Biochemist: The site on this Bacillota nucleotidyltransferase mixes arginines and lysines with glutamates and a few greasy side chains. How does a nanobody satisfy such a patchwork?

Target: MAEKLINGLSKNDFYKIINVFKSYGEIIEKVLLFGSRARGDFKATSDIDLAIIFRSNCEKIYDIKDQLSEQNIIYTIDVLDYDKISNLKLKKYIDIEGKIIFLTSPEGEVIDNMNKVKDKLEDLEKAIKKLNESLSRDPSLDDIVIDATIQRFEFTYELSWKLMKVYLTYNGSLEVTSPRRAIKEAFKDGIIHQGEKWLKMLEDRNRTSHTYDEEIALEIYQNIKNEYINLFNSLLAEMKARVE

Starting nanobody: QVQLQESGGGLVMTGGSLRLSCAVSGRISDDLVVAWFRQAPGKEREFVSGMFWDVDLTYSADSVKDRFTISRDKTKNTVYLQMNSLKPEDTAVYYCAAASDPSDALGYPDKGYDYWGQGTQVTVSS

Here is the predicted structure of the unmutated complex.
């Protein structure tokens, strides 16, 4: 039976490596996997190539190498201090092909890996399906359709900006603390293209506390049906492409 | 720590165009939001259009979105409001405002904006 692999590594080997980095979480900002395993053209015997970005200049790289060598991993693990790389061609390859496998907040707290991004993406897809289900019903036959659609919209919106947050934090040192900042940074990064419509959607999300007013509820419902569902679908498609 | 100075107001005929300028000085951060508000006599001040300083991402009130365009020139530290197809109901004092935290701006009336200019009068005659 085939075990799920993380860039060609068993979960056990991957978590051995991650656990070493957790011991140094106060000084490691992030770790990038690069080389053949990051590109996906690795062989079963390929080296594990890692670049560490430290929060400040430190001399811990050799301690980390020693800890990694003690993990009984059969592959050669090559570890570099990113900020001390003098070979600009190599640094450029790491910038282009590097995949974040370990990340911490400015406070030193371990931030989720790509699996958490993938989990949030699955949650978003499920939420969009449920929203589409309510949008396929005729609200003139049952006014509960509008209420259900608005409730599903609220949930889908929250998942959307939190997905942006997790992804943007994963790919950088960005502190994304609000929906407006998430929308700005997602627009800057090209995750979304219709930023003004996303800001309008934020406004309507804030108004959902007033949907006991039938005029407001109907207005928001129609915006969801005609516009916002398309924004969610576009986000889902873009994020699937980035995550694979 | 941000100062704002509006210019470009004046008298214009219905259907005409006018371009307002807001010179931004002081400590300008990537998080800055700059917006235009307006206030007609006896009415509440209302949001017109705003944008992020860092990226070319804008948001305008529905009443003006087809006629007014906000933009900025980072090299001149200036935000512009291009007003086309002007109507008498556009007559107001126009204020430039700024917020240092985008979390509080765009989508609320003036309460998220910390810095305000002196205002410039726009009068649209028939």
């Amino acid at each position: 039976m085939a075990e799920k692999l993380i860039n060609g590594l068993s979960k056990n080997d991957f978590y051995k490596i991650i656990n070493v980095f957790k011991s140094y979480g106060e000084i490691i900002e992030k770790v990038l996997l690069f080389g053949s395993r990051a590109r996906g053209d690795f062989k079963a015997t390929s080296d594990i190539d890692l670049a560490i970005i430290f929060r400040s200049n430190c001399e811990k790289i050799y301690d980390i190498k020693d800890q990694l060598s003690e993990q009984n991993i059969i592959y050669t693990i090559d570890v570099l201090d990113y900020d001390k790389i003098s070979n600009l061609k190599l640094k450029k390859y790491i910038d282009i092909e590097g995949k974040i496998i370990f990340l911490t907040s400015p406070e030193g707290e371990v931030i989720d890996n790509m699996n958490k991004v993938k989990d949030k993406l699955e949650d978003l897809e499920k939420a969009i399906k449920k929203l589409n289900e309510s949008l396929s019903r005729d609200p003139s036959l049952d006014d509960i359709v509008i209420d259900a659609t608005i409730q599903r919209f609220e949930f889908t919106y929250e998942l959307s900006w939190k997905l942006m947050k997790v992804y943007l934090t994963y790919n950088g040192s960005l502190e994304v603390t609000s929906p407006r900042r998430a929308i700005k940074e997602a627009f800057k990064d090209g995750i979304i293209h219709q930023g003004e419509k996303w800001l309008k959607m934020l406004e309507d999300r804030n108004r959902t506390s007033h949907t006991y007013d039938e005029e407001i509820a109907l207005e928001i419902y129609q915006n969801i049906k005609n516009e916002y569902i398309n924004l969610f679908n576009s986000l889902l498609a873009e994020m699937k492409a980035r995550v694979e | 720590q941000v100062q704002l100075q509006e210019s470009g107001g004046g008298l214009v005929m219905t259907g005409g165009s006018l371009r307002l300028s807001c010179a931004v000085s002081g400590r300008i951060s990537d998080d800055l939001v700059v917006a235009w508000f307006r206030q007609a006599p006896g009415k509440e001040r209302e949001f017109v259009s705003g944008m992020f300083w860092d990226v070319d991402l804008t948001y305008s009130a529905d009443s003006v979105k087809d006629r007014f365009t906000i933009s900025r020139d980072k090299t001149k530290n200036t935000v512009y409001l291009q007003m086309n197809s002007l109507k008498p109901e556009d007559t107001a004092v126009y204020y430039c405002a700024a917020a240092s935290d985008p979390s509080d701006a765009l989508g609320y009336p003036d309460k998220g904006y910390d810095y305000w200019g002196q205002g410039t009068q726009v009068t649209v005659s028939s």

Structural biologist: We can follow it swap by swap, numbering each chain sequentially rather than by an antibody scheme. All structures and binding effects here are computed from modelled interfaces, not measured.

Biochemist: The first trial puts serine in place of the nanobody's Ala105 and Gly107, both in CDR3. The Ala105 backbone hydrogen-bonds to the target's Arg180, which Gly107 grazes.

Structural biologist: Predicted binding is essentially unchanged, so the baseline, our best design so far, stays. Both serines merely brush the target's Asn206.

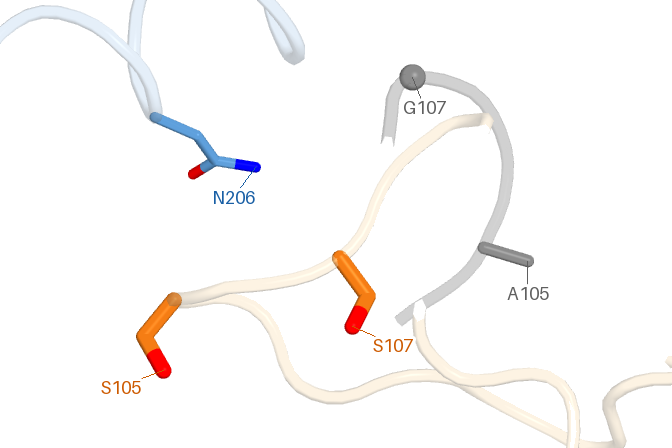
Serines at 105 and 107 near Asn206, with old side chains gray, new ones orange and target residues blue. Each close-up shows one of several predicted models, with close polar atoms joined by dashes; only those that persist from model to model count as bonds in the text.

Biochemist: What about tyrosine in place of Asp56 in CDR2, with glutamate in place of Pro102 in CDR3? Asp56 skims the target's Phe187, and Pro102 its Arg180 and Arg181.

Structural biologist: The pair is predicted to boost binding and enters the baseline. Both newcomers touch only lightly, but the nanobody's Ser100 gains a backbone hydrogen bond to Arg180. Glutamate may suit the positive surroundings, though neither swap is isolated.

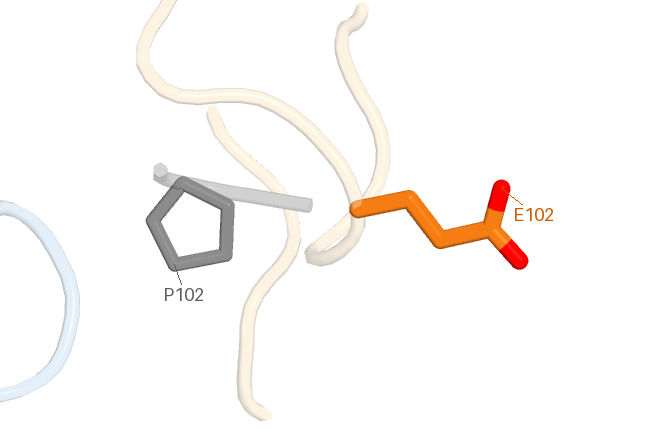
Glutamate in place of Pro102, with no target residue close enough to draw.

Biochemist: And glutamine in place of that Tyr56, at the edge of Phe187?

Structural biologist: The model sees no real difference, and tyrosine stays. Glutamine makes the same glancing contact.

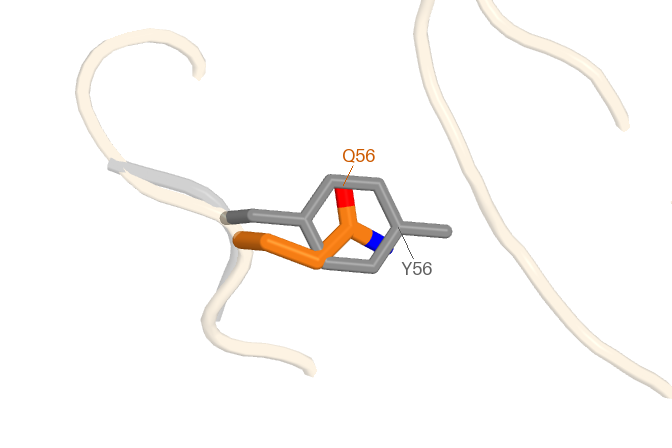
Glutamine in place of Tyr56, with no target residue close enough to draw.

Biochemist: Leucine in place of Tyr56, then, by the same ring?

Structural biologist: It is about as likely to bind, by the model, so the baseline holds. Leucine also just skims Phe187, suggesting that this position asks little of a neutral side chain.

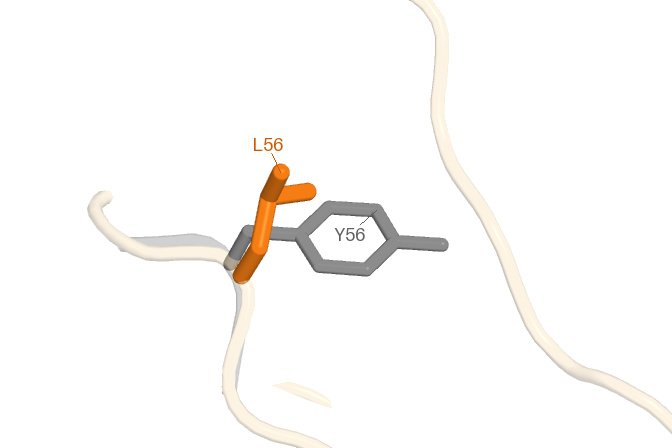
Leucine in place of Tyr56, with no target residue close enough to draw.

Biochemist: Next is threonine in place of Gly107, which now brushes the target's Glu203.

Structural biologist: By the model, this design is more likely to bind, and it becomes the baseline. Threonine hydrogen-bonds to Glu203 and rests against it. Its hydroxyl suits a carboxylate, and its methyl probably adds packing that serine cannot.

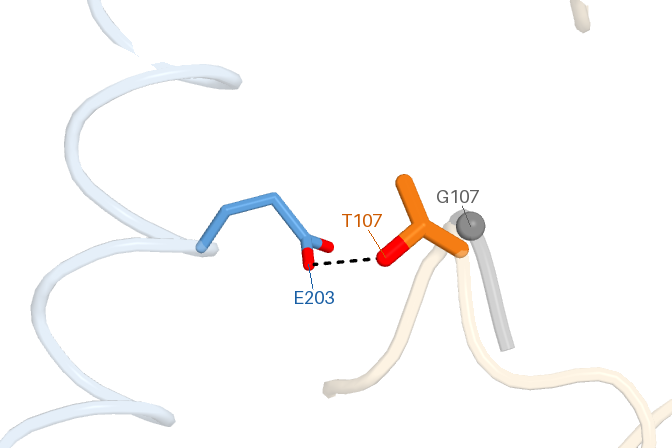
Threonine in place of Gly107, beside Glu203.

Biochemist: Suppose serine goes in place of Ala105, whose backbone holds Arg180, and threonine in place of Leu106, which lies against the target's Leu199.

Structural biologist: That is predicted to diminish binding sharply, and both are dropped. Ser105 only grazes the target's Thr177 and Ser178, Thr106 finds no lasting partner, and Thr107 stops packing against Glu203. Losing leucine's hydrophobic contact may dislodge the loop, but the swaps come together.

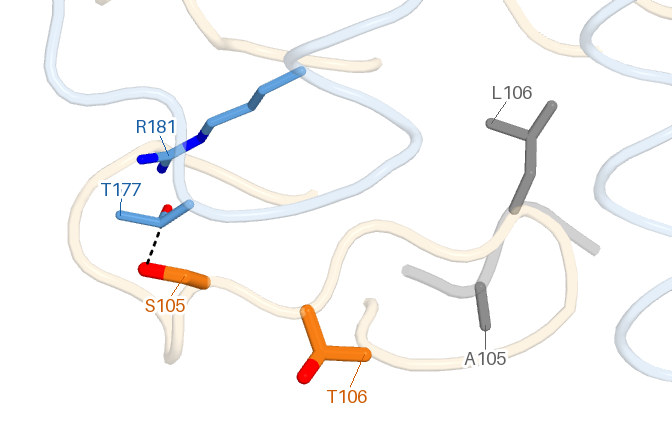
Threonine at 106 and serine at 105, with the target's Thr177 and Arg181.

Biochemist: How about aspartate in place of Gly112, a CDR3 residue with no steady target contact?

Structural biologist: The variant is less likely to bind, by the model, so glycine stays. Asp112 makes no steady contact either. The nanobody's Asp101 gains a salt bridge to the target's Lys184, while its Lys65 loses one to Glu196. The effect seems indirect.

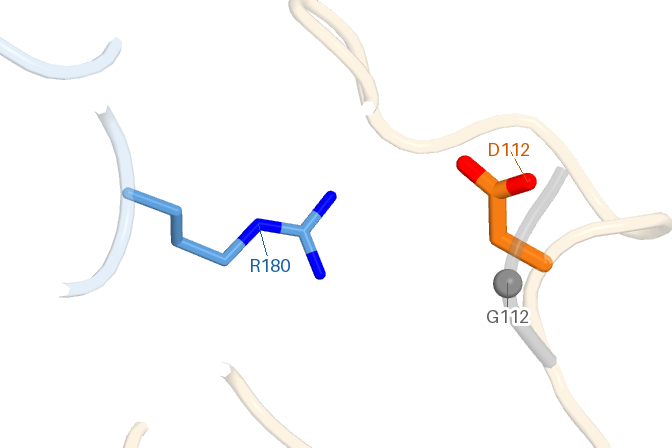
Aspartate in place of Gly112, with Arg180.

Biochemist: Take valine in place of CDR3's Tyr108, which lightly touches the target's Glu203 and Arg207.

Structural biologist: Predicted binding hardly moves, nor does the baseline. Valine loses those touches and the Lys65 salt bridge goes, so neither seems essential.

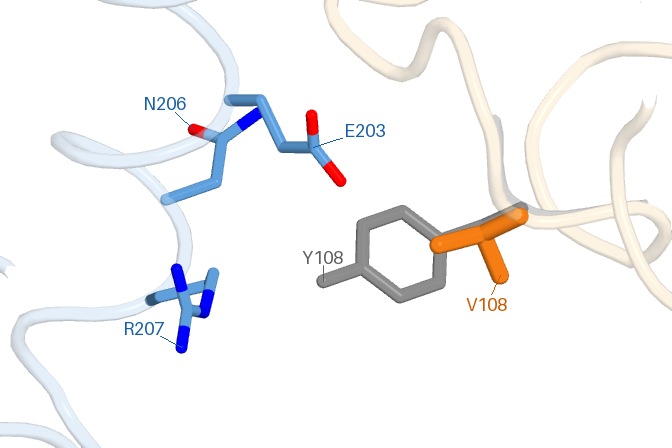
Valine in place of Tyr108, with Glu203, Asn206 and Arg207.

Biochemist: Now leucine in place of Phe52, valine in place of Tyr59 and glycine in place of Glu102. In CDR2, Phe52 packs against Arg180, Lys184 and Leu199, and Tyr59 against Leu199, Lys200 and Glu203. Glu102 skims Thr177 and Ser178.

Structural biologist: The model makes this one far less likely to bind, and it is discarded. No reliable pose emerges. Smaller side chains probably cannot cover the surface those rings span, though no single swap can be blamed.

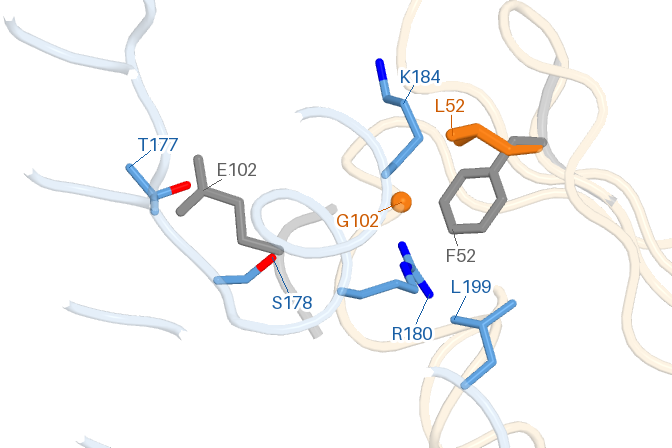
Leucine at 52 and glycine at 102, laid onto the earlier pose with Thr177, Ser178, Arg180, Lys184 and Leu199.

Biochemist: What of proline in place of Ser103, which brushes Ser178 and Arg180, with arginine in place of Leu106, the partner of Leu199?

Structural biologist: Together they are predicted to diminish binding greatly, so neither is kept. The model cannot place this nanobody with confidence. Proline restricts the backbone and arginine brings positive charge near Arg180; either could be responsible.

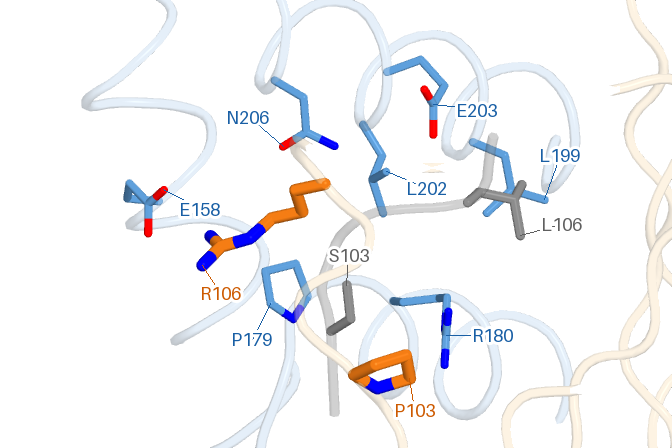
Arginine at 106 and proline at 103, laid onto the earlier pose with Pro179, Arg180, Leu199 and Glu203.

Biochemist: Then glycine in place of Ser103, serine in place of Ala105 and aspartate in place of Gly112. Ser103 grazes Ser178 and Arg180, Ala105 bonds to Arg180 through its backbone, and Gly112 has no steady partner.

Structural biologist: This combination is predicted to boost binding, and all three join the baseline. The Gly103 backbone hydrogen-bonds to Ser178 and Arg180, Ser105 keeps alanine's bond, and Asp112 brushes Arg180. Asp101 now engages Arg181 and Lys184. Glycine's flexibility may let the loop settle closer, but credit belongs to the set. Since Asp112 alone is unfavorable, context evidently matters.

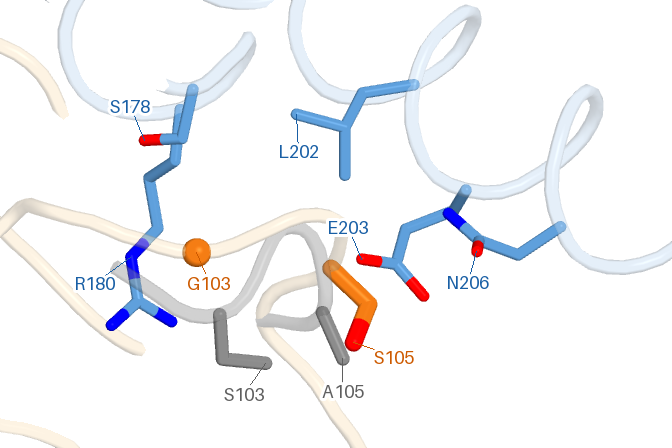
Glycine at 103 and serine at 105, with Ser178, Arg180, Leu202, Glu203 and Asn206.

Biochemist: And aspartate in place of Thr107, which bonds to and leans on Glu203?

Structural biologist: The result is less likely to bind, by the model, and threonine remains. Asp107 has no steady contact, plausibly because the carboxylates repel each other.

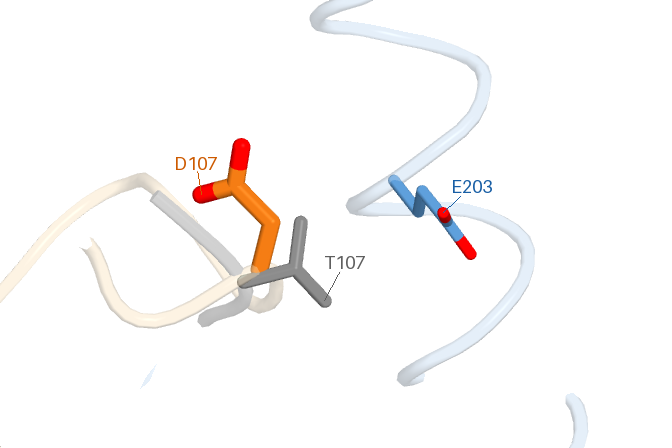
Aspartate in place of Thr107, with Glu203.

Biochemist: Consider aspartate in place of Gly103, with its backbone bonds to Ser178 and Arg180, and serine in place of Asp104, which packs against the target's Pro179 and bonds through its backbone to Asn206.

Structural biologist: Predicted binding falls steeply, and the baseline stands. Asp103 holds Arg180 but loses Ser178, Ser104 makes only glancing contacts, and CDR2 loses packing against Phe187 and Lys188. Perhaps the reshaped loop shifts the whole nanobody.

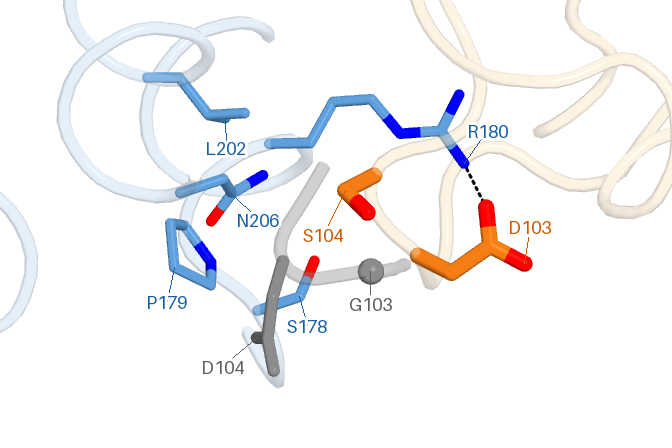
Aspartate at 103 and serine at 104, with Ser178, Pro179, Arg180, Leu202 and Asn206.

Biochemist: What about arginine in place of Ser100, glycine in place of Glu102 and phenylalanine in place of Leu106? The Ser100 and Leu106 backbones bond to Arg180 and Glu203, respectively. Glu102 now hydrogen-bonds to Thr177, Ser178 and Arg180 and salt-bridges Arg181.

Structural biologist: The trio is predicted to diminish binding and is not kept. Arg100 and Phe106 retain those backbone bonds, and Phe106 packs against Arg180 and Leu199. But Gly102 loses the glutamate's network, and Asp101 its bridge to Lys184. Removing an acid and adding a base probably suits this positive patch poorly.

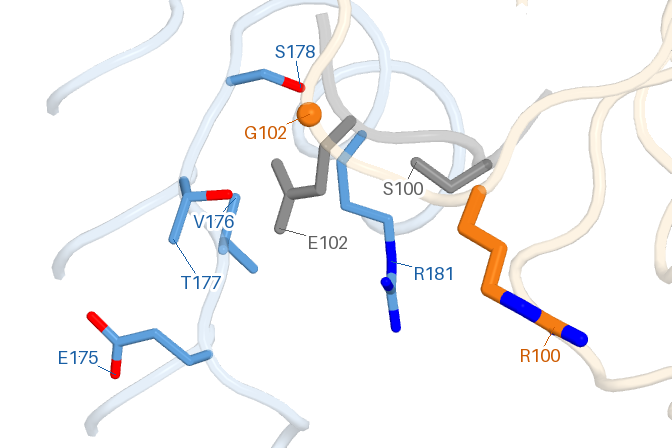
Glycine at 102 and arginine at 100, with Glu175, Thr177, Ser178 and Arg181.

Biochemist: Which design is best overall?

Structural biologist: The one carrying Tyr56, Glu102, Gly103, Ser105, Thr107 and Asp112. Its interface is confidently predicted, and by the model it is far more likely to bind than the start.

Final nanobody: QVQLQESGGGLVMTGGSLRLSCAVSGRISDDLVVAWFRQAPGKEREFVSGMFWDVYLTYSADSVKDRFTISRDKTKNTVYLQMNSLKPEDTAVYYCAAASDEGDSLTYPDKDYDYWGQGTQVTVSS

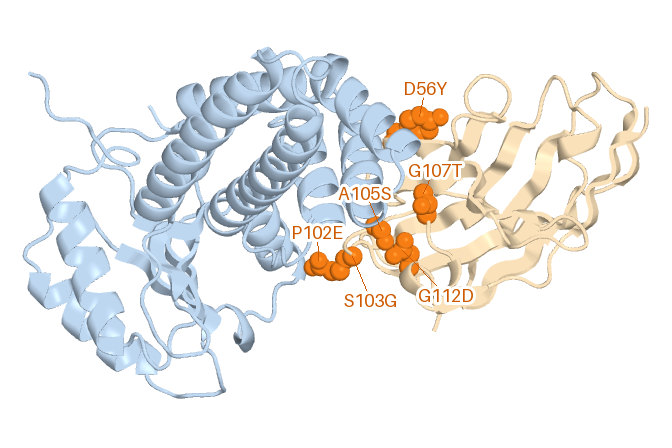
The final complex, with the target pale blue, the nanobody pale orange and changed side chains as orange spheres.

Biochemist: So what does this target want?

Structural biologist: The predictions favor nanobody aromatics at 52 and 59, with Val55 and Leu57, covering the target's surface around Phe187 and Leu199. They favor acids at 54, 101 and 102 facing Arg181, Lys184 and Lys188, a CDR3 backbone bonding around Arg180, with glycine at 103 and aspartate at 104, and threonine at 107 against Glu203. Positions 56 and 108 look tolerant. They disfavor an acid at 107 and, judging only from combined swaps, smaller residues at 52 and 59, polar ones at 106, glycine at 102, and proline or aspartate at 103.